The target was ComF operon protein 2, from bacterium 1XD42-8.

Target sequence: MRPYRNVMELLVEQQLDAMAPTLHCCMCPICRNDVIAYALNQLPPHYVVSDQGELYLKVMALDSQPATDLITAITLAVRVVSAKPRHPAQPPLTPPQAAFASDLPPTI

Starting binder sequence: MDEDEAIAEAIIRLLIEVVKEIIEFIKENGGDDDAVRELRRLAKNVDDPETMRRLKSLMKNYLKRLMKKQ

Predicted structure:
């Protein structure tokens, strides 16, 4: 259990991963982190200290306005990052044997 | 793809993931089988706006009780 955390980090990460197949965007570690950071800067932080508080805030984020704000921030971030990617021009593919395509750290 | 349709689909996917997290939390914290069964039943028909509203309300009320008393 973590002492405190920003639930918006968890929500953006989860939602981006769920939306990525629909968005047809690059999800390499560099692009993913850029999208997450950009989206988080568009959203107010929501800190919690408990698992119950985390889940409660996640449920509150399902209300129409917060959910739209979250998805809009991610969609905008994807558009911005996709227009100027920082990685080499080799977006990740899904080869037959890449179940866990890479656990290598991104180059920072 | 229509942007409004993509947003609606994304909201449904977020809802499903949150429901899964709450079910796992219930199982680890007392195992209220009736609550788990009801959440799973409602989650099968989230395209219905009334079902989605009921699902969100059930989750909010359950968590609110836990945060206030225990």
């Amino acid at each position: 259990m973590r002492p405190y955390r920003n639930v918006m980090e968890l929500l953006v990460e989860q939602q981006l991963d769920a939306m990525a197949p629909t968005l047809h965007c690059c999800m390499c570690p560099i692009c993913r982190n850029d999208v997450i950071a950009y989206a988080l800067n568009q959203l107010p932080p929501h800190y919690v200290v408990s698992d119950q508080g985390e889940l409660y805030l996640k449920v509150m984020a399902l209300d129409s306005q917060p959910a739209t704000d979250l998805i809009t921030a991610i969609t905008l971030a994807v558009r911005v990052v996709s227009a100027k990617p920082r990685h080499p021009a080799q977006p990740p593919l899904t080869p037959p044997q890449a179940a866990f395509a890479s656990d290598l750290p991104p180059t920072i | 793809m229509d942007e409004d349709e993509a947003i609606a689909e994304a909201i449904i996917r977020l809802l499903i993931e949150v429901v899964k997290e709450i079910i796992e939390f219930i199982k680890e914290n007392g195992g209220d089988d009736d609550a788990v069964r009801e959440l799973r039943r409602l989650a099968k028909n989230v395209d219905d706006p009334e079902t989605m509203r009921r699902l969100k309300s059930l989750m909010k009320n359950y968590l609110k009780r836990l945060m206030k008393k225990q």

All structures and binding outcomes here were computed, and none was measured experimentally.

The first design carried Val18Ile, in the binder's first helix, where valine lay against target Lys58 and Leu62. With isoleucine installed, the binder was predicted to be superior, and it became the reference. The partners stayed the same, so the extra carbon probably filled the space more snugly.

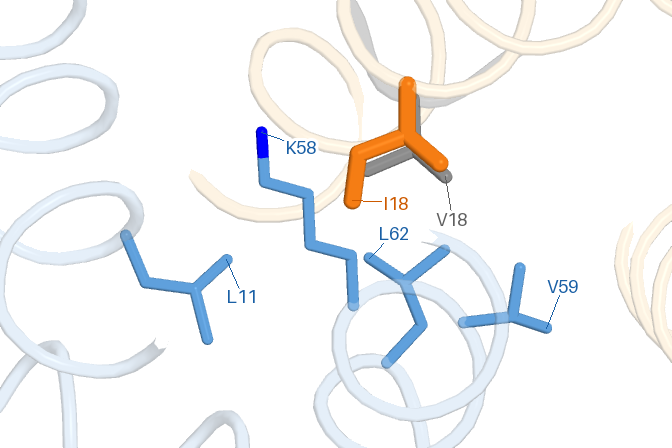
Val18Ile beside target Lys58, Val59 and Leu62, with the old side chain in gray, the new in orange and target residues in blue. Throughout, dashed lines are the polar contacts of just the one model drawn; the text counts only contacts that most of the models share.

Lys56Gln, in the third helix, replaced a lysine that touched target Leu62 and hydrogen-bonded to its backbone. The variant showed reduced predicted binding and was dropped. Glutamine still touched Leu62 but bonded instead to target Asp63 and the Val59 backbone. Lysine's reach and charge may have suited this spot better.

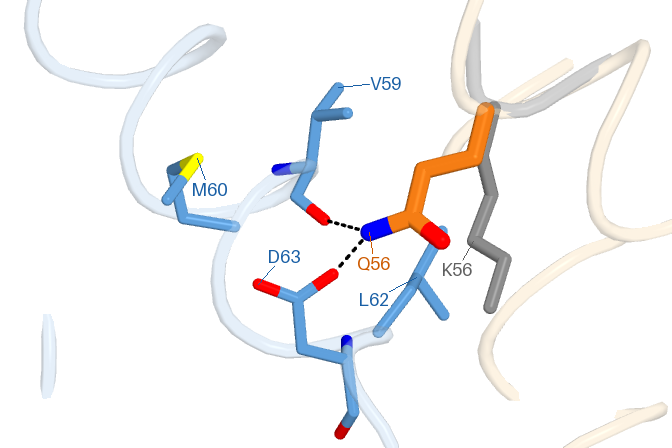
Lys56Gln near target Val59, Leu62 and Asp63.

Ala6Phe altered a first-helix position with no steady target contact. The takeaway was that predicted binding improved, and this became the reference. The ring settled against target Met19, Thr22 and Leu23, apparently burying enough nonpolar surface to outweigh a lost hydrogen bond from binder Arg13 to the target Ala18 backbone.

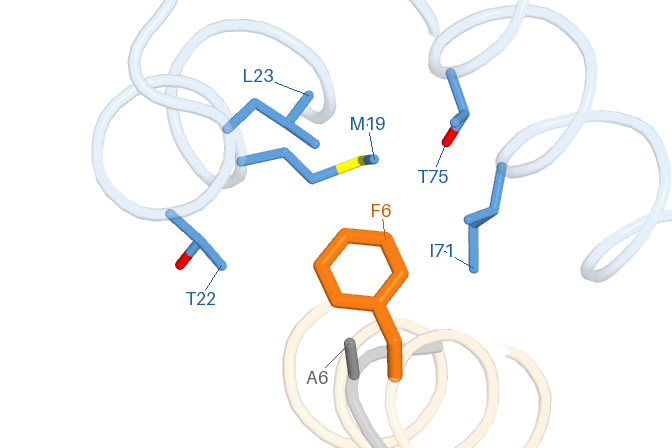
Ala6Phe with target Met19, Thr22 and Leu23.

Asp34Glu lengthened a second-helix residue that lay away from the target. The prediction: no change in binding, so the reference stayed. Glutamate made no contact either, and a salt bridge appearing between binder Glu3 and target Arg79 brought no evident benefit.

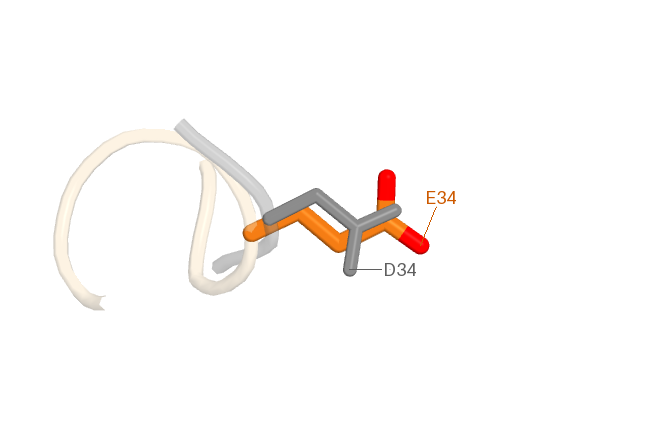
Asp34Glu, with no target residue close enough to draw.

Leu15Ala shortened a first-helix side chain resting on target Leu62. Predicted affinity rose relative to the reference, and the substitution was kept. Alanine still touched Leu62, while binder Phe6 reached target Thr75 and binder Lys56 formed a salt bridge with target Asp63. Removing bulk may have let the helices seat better.

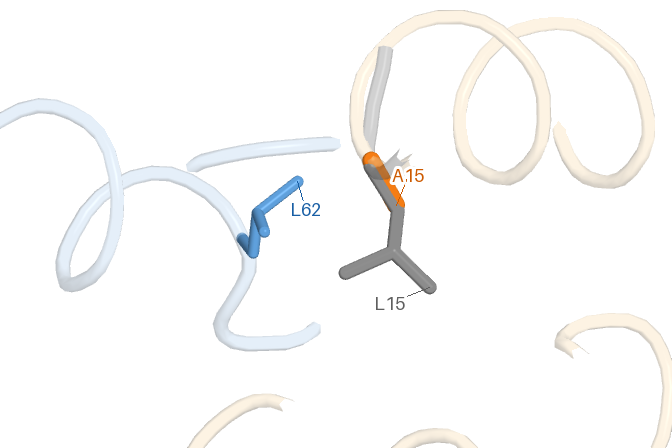
Leu15Ala beside target Leu62.

The next design combined Asp2Ser, Arg13Leu, Ile22Leu and Lys64Arg. Asp2, in a loop, had no steady contact; Arg13 grazed target Thr22, Ile22 lay on target Leu55, and Lys64 on target Tyr56. With these installed, the binder was predicted to be superior and became the reference. Leu13 met target Ala18 and Arg64 added a hydrogen bond to Tyr56, while Leu22 only brushed Leu55 and Ser2 stayed free. Binder Ile18 also reached target Val59. The added contacts plausibly helped, but no substitution could be credited alone.

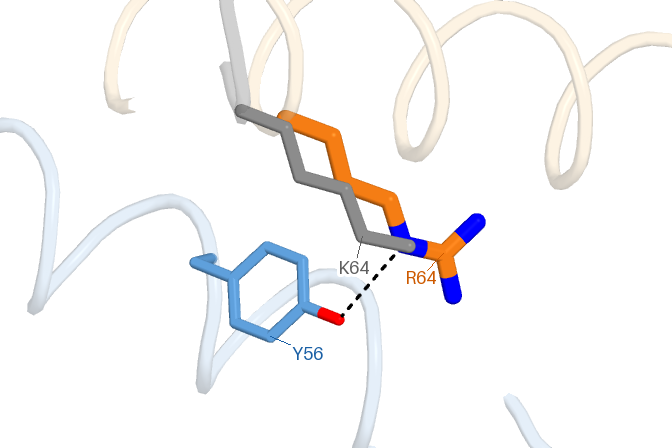
Lys64Arg beside target Tyr56.

Ala15Val enlarged the small residue touching target Leu62. The variant showed essentially unchanged predicted binding and was not kept. Valine held the same contact, suggesting room for a modest side chain, though leucine had fared worse than alanine.

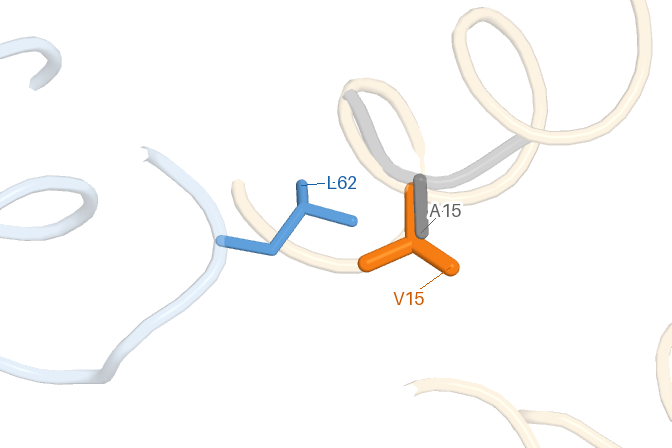
Ala15Val beside target Leu62.

Leu14Ile, Glu21Gln, Leu22Gly and Phe25His came together in the first helix. Leu14 had touched target Gln15, Leu62 and Leu70, and Glu21 had formed a salt bridge with target Lys58. Leu22 had brushed target Leu55, and Phe25 had covered target Asp51, Gln52 and Leu55. Here predicted binding deteriorated sharply, and the set was discarded. Ile14 missed Leu70, Gln21 offered Lys58 only a hydrogen bond, and His25 lost Asp51. Glycine may also have destabilized the helix, but the causes could not be separated.

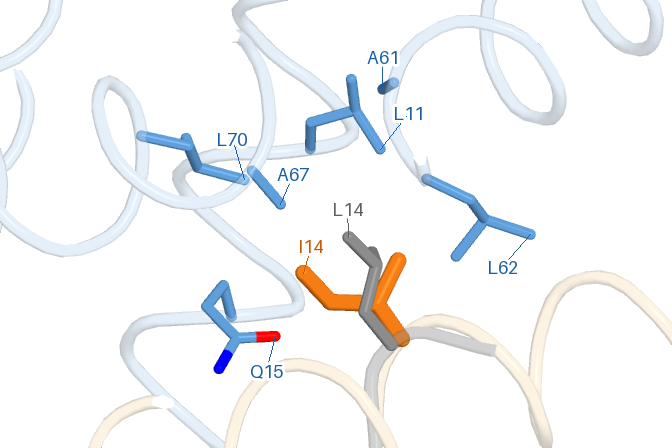
Leu14Ile among target Gln15, Leu62 and Leu70.

Ile11Val trimmed a first-helix residue lying on target Ala67 and Ile71. The result: no real change in predicted binding, and isoleucine stayed. Valine only skimmed those residues and target Leu62, so close packing here seemed to contribute little.

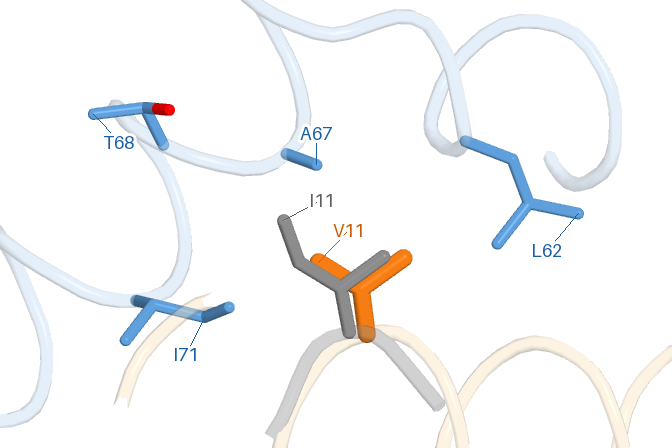
Ile11Val near target Leu62, Ala67 and Ile71.

Ile18His changed the residue nestled among target Lys58, Val59 and Leu62. Predicted affinity fell steeply, and the variant was dropped. Histidine missed Val59, and binder Ala10 lost both its backbone hydrogen bond to target Gln15 and its contact with target Met19. A flat, polar ring probably fitted poorly and disturbed the helix's seating.

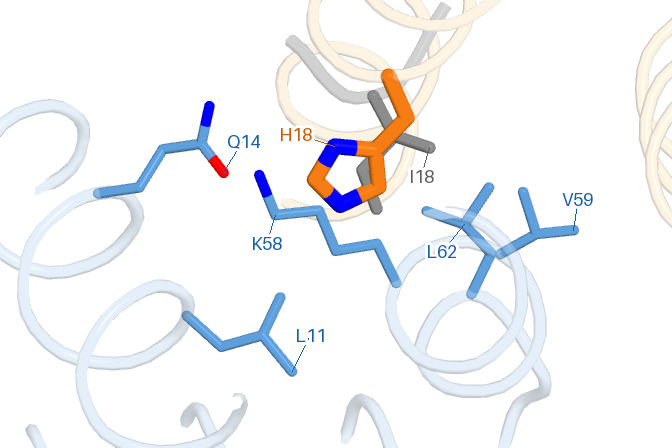
Ile18His among target Lys58, Val59 and Leu62.

Phe6Tyr, Ala10Val, Leu13Met and Glu21Asp were made together. Phe6 had covered target Met19, Thr22 and Leu23, and Ala10 had bonded to target Gln15 while touching target Met19 and Ile71. Leu13 had rested on target Ala18, and Glu21 had paired with target Lys58. With these installed, the binder was predicted to be far inferior, and the reference stood. Tyr6 traded Thr22 and Leu23 for Ile71, Val10 lost the hydrogen bond and Met19, Met13 kept Ala18, and Asp21 kept the salt bridge without the packing. Crowding at position 10 was one possible, unisolated cause.

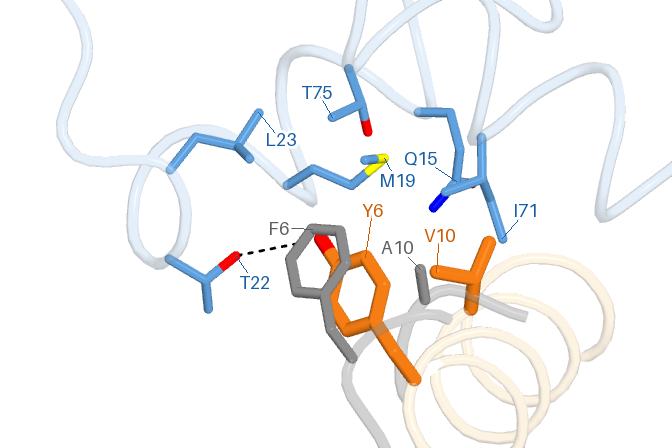
Phe6Tyr and Ala10Val near target Gln15, Met19, Thr22, Leu23 and Ile71.

Glu21Met replaced the glutamate that paired with target Lys58 while sitting near the like charge of target Glu54. The variant showed reduced predicted binding and was set aside. Methionine lay against target Gln14 and Lys58, but the salt bridge had apparently been worth more than this packing and the relief from repulsion.

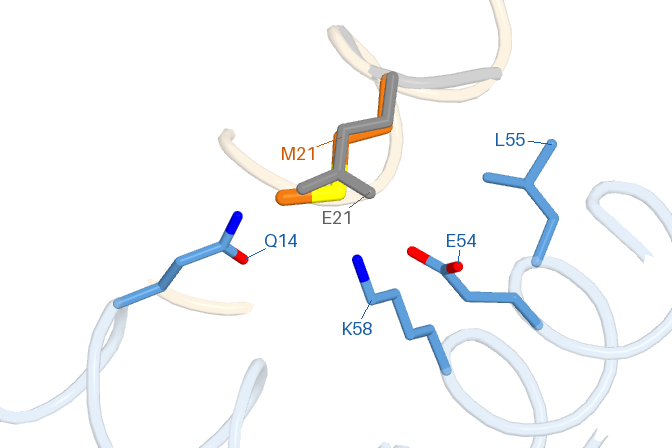
Glu21Met with target Gln14, Glu54 and Lys58.

Glu3Phe, Arg41Glu and Leu55Met altered a position in each binder helix, none in steady contact with the target. Predicted binding held steady, and the set was not kept. Phe3 merely grazed target Thr72 and the others stayed clear, consistent with their peripheral locations.

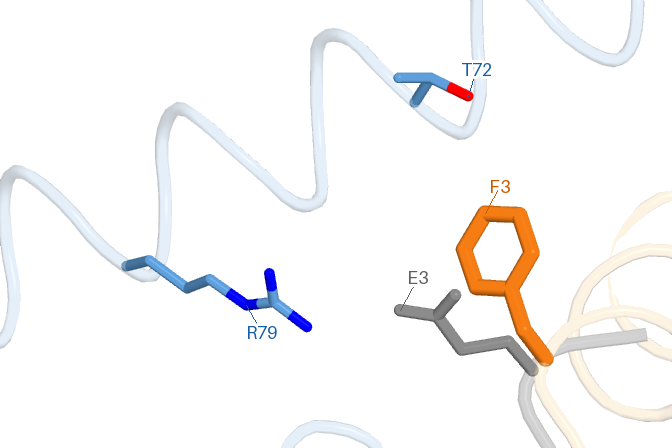
Glu3Phe near target Thr72 and Arg79.

Ile18Leu moved the branch point of the side chain touching target Lys58, Val59 and Leu62. The prediction: a worse binder, so isoleucine stayed. Leucine missed Val59, while binder Ile11 lost target Ile71 and binder Leu14 lost target Gln15. Since the two residues are isomers, shape evidently mattered beyond hydrophobicity.

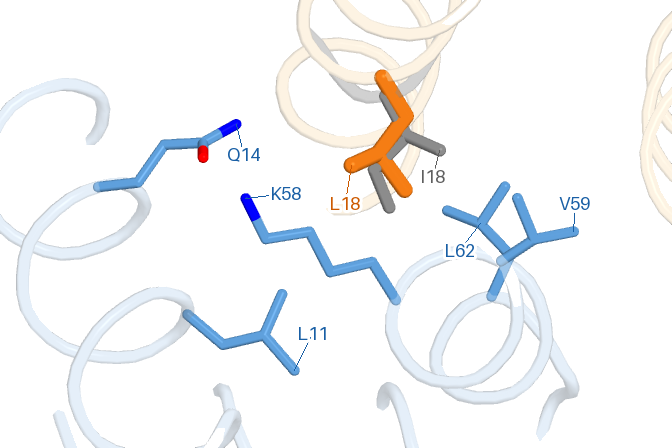
Ile18Leu among target Lys58, Val59 and Leu62.

Ile18Lys put a long, charged residue in place of that same isoleucine. Predicted affinity fell far below the reference's, and the variant was discarded. Lysine touched target Lys58 and Leu62 but not Val59. A positive charge was probably unwelcome on nonpolar surface next to another lysine.

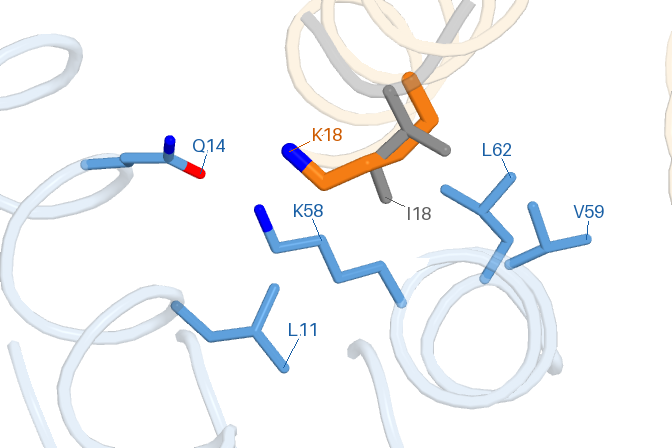
Ile18Lys among target Lys58, Val59 and Leu62.

Leu14Phe, Leu22Glu and Arg64His followed as a set. Leu14 had touched target Gln15, Leu62 and Leu70, Leu22 had brushed target Leu55, and Arg64 had bonded to target Tyr56. With these installed, the binder was predicted to be much inferior, and none was kept. Phe14 additionally reached target Leu11, Ala61 and Ala67, yet binder Ala10 lost target Gln15 and Met19, as though the ring had propped the helix up. Glu22 also brought charge against Leu55 and His64 lost Tyr56, so the blame remained uncertain.

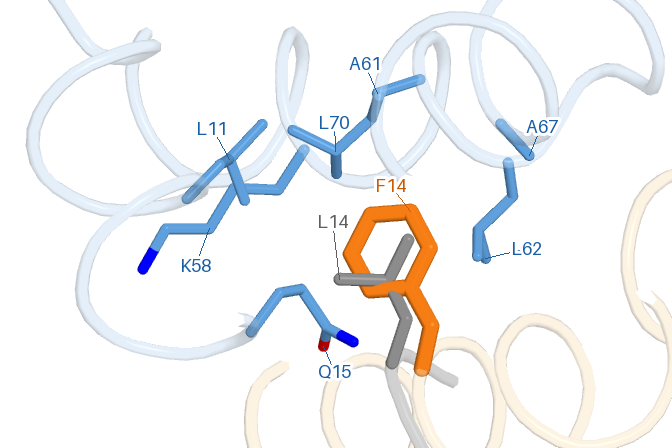
Leu14Phe among target Leu11, Gln15, Ala61, Leu62, Ala67 and Leu70.

Ile11Leu reshaped the residue on target Ala67 and Ile71. The variant showed reduced predicted binding and was dropped. Leucine left both for target Leu62. Because valine's loose packing had been tolerated, an awkward fit seemed likelier than lost contact alone.

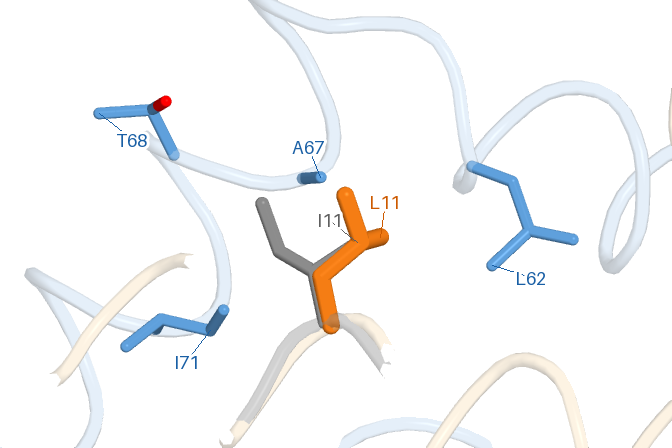
Ile11Leu near target Leu62, Ala67 and Ile71.

Ile7Met, Ile11Gln and Leu63Met were combined next. Ile7 had touched target Ile71, Ile11 target Ala67 and Ile71, and third-helix Leu63 target Leu55 and Tyr56. Predicted binding improved, and this became the reference. Each position kept its partners, while Met7 added target Thr68, Gln11 hydrogen-bonded to that threonine, and Met63 added target Val59. Flexible side chains with more reach probably helped as a group, although binder Arg64 lost its bond to Tyr56.

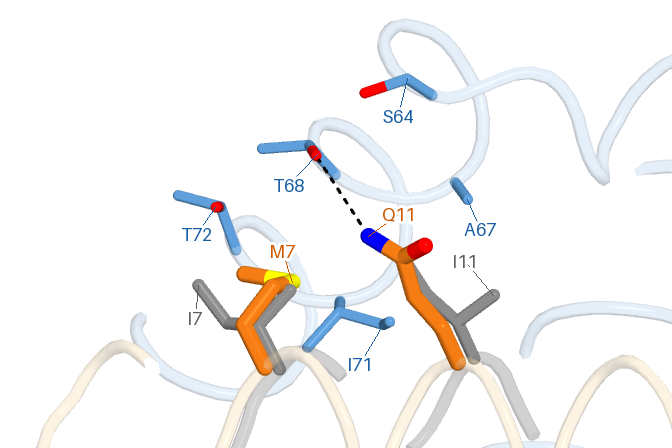
Ile11Gln and Ile7Met with target Ala67, Thr68 and Ile71.

Phe6Tyr, on its own, added a hydroxyl to the ring covering target Met19, Thr22 and Leu23. The outcome: no change in predicted binding, and phenylalanine stayed. Tyrosine gave up Thr22 but touched and hydrogen-bonded to target Thr75, apparently an even trade. This suggested that tyrosine alone had not caused the earlier decline when combined with other substitutions.

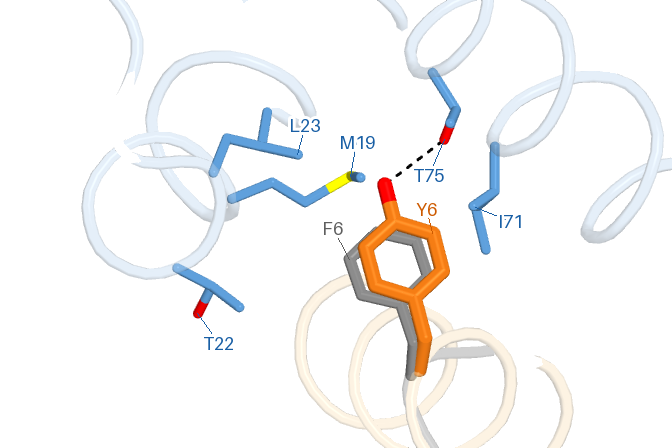
Phe6Tyr with target Met19, Thr22, Leu23 and Thr75.

The best design was therefore the reference that had gained Ile7Met, Ile11Gln and Leu63Met. It was predicted to bind far better than the start, with a confidently modelled interface.

Final binder sequence: MSEDEFMAEAQILLAIEIVKELIEFIKENGGDDDAVRELRRLAKNVDDPETMRRLKSLMKNYMRRLMKKQ

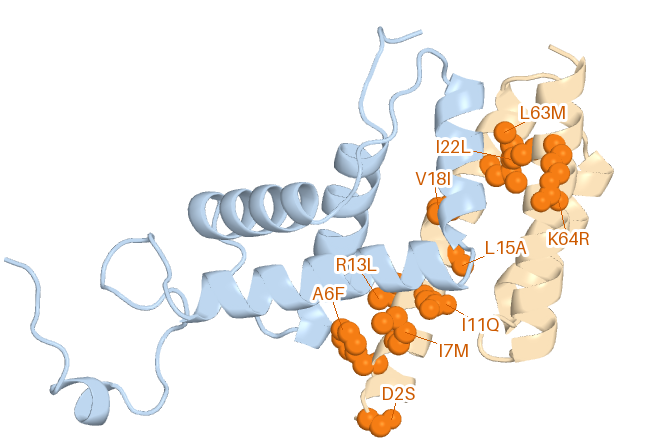
The final complex, with the target pale blue, the binder pale orange and side chains differing from the start as orange spheres.

The predictions favored a largely nonpolar face built from the binder's first and third helices. Position 18, against target Lys58, Val59 and Leu62, did best with isoleucine, and position 6 needed an aromatic ring on target Met19 and Leu23. Position 15 preferred alanine or valine to leucine. Among polar contacts, the predictions favored Glu21 paired with target Lys58, and Lys56 bonded to the target Leu62 backbone.

Support from combined substitutions was less direct. It favored keeping Ala10 and Leu14 near target Gln15, Leu13 on target Ala18, Met7 and Gln11 around target Thr68 and Ile71, and Leu22, Phe25 and Met63 over target Leu55. The predictions argued against histidine, lysine or leucine at 18, leucine at 11, and removing the charge at 21 or 56. Extra contacts did not help when the rest of the helix lost its seating, and changes confined to positions away from the interface offered little.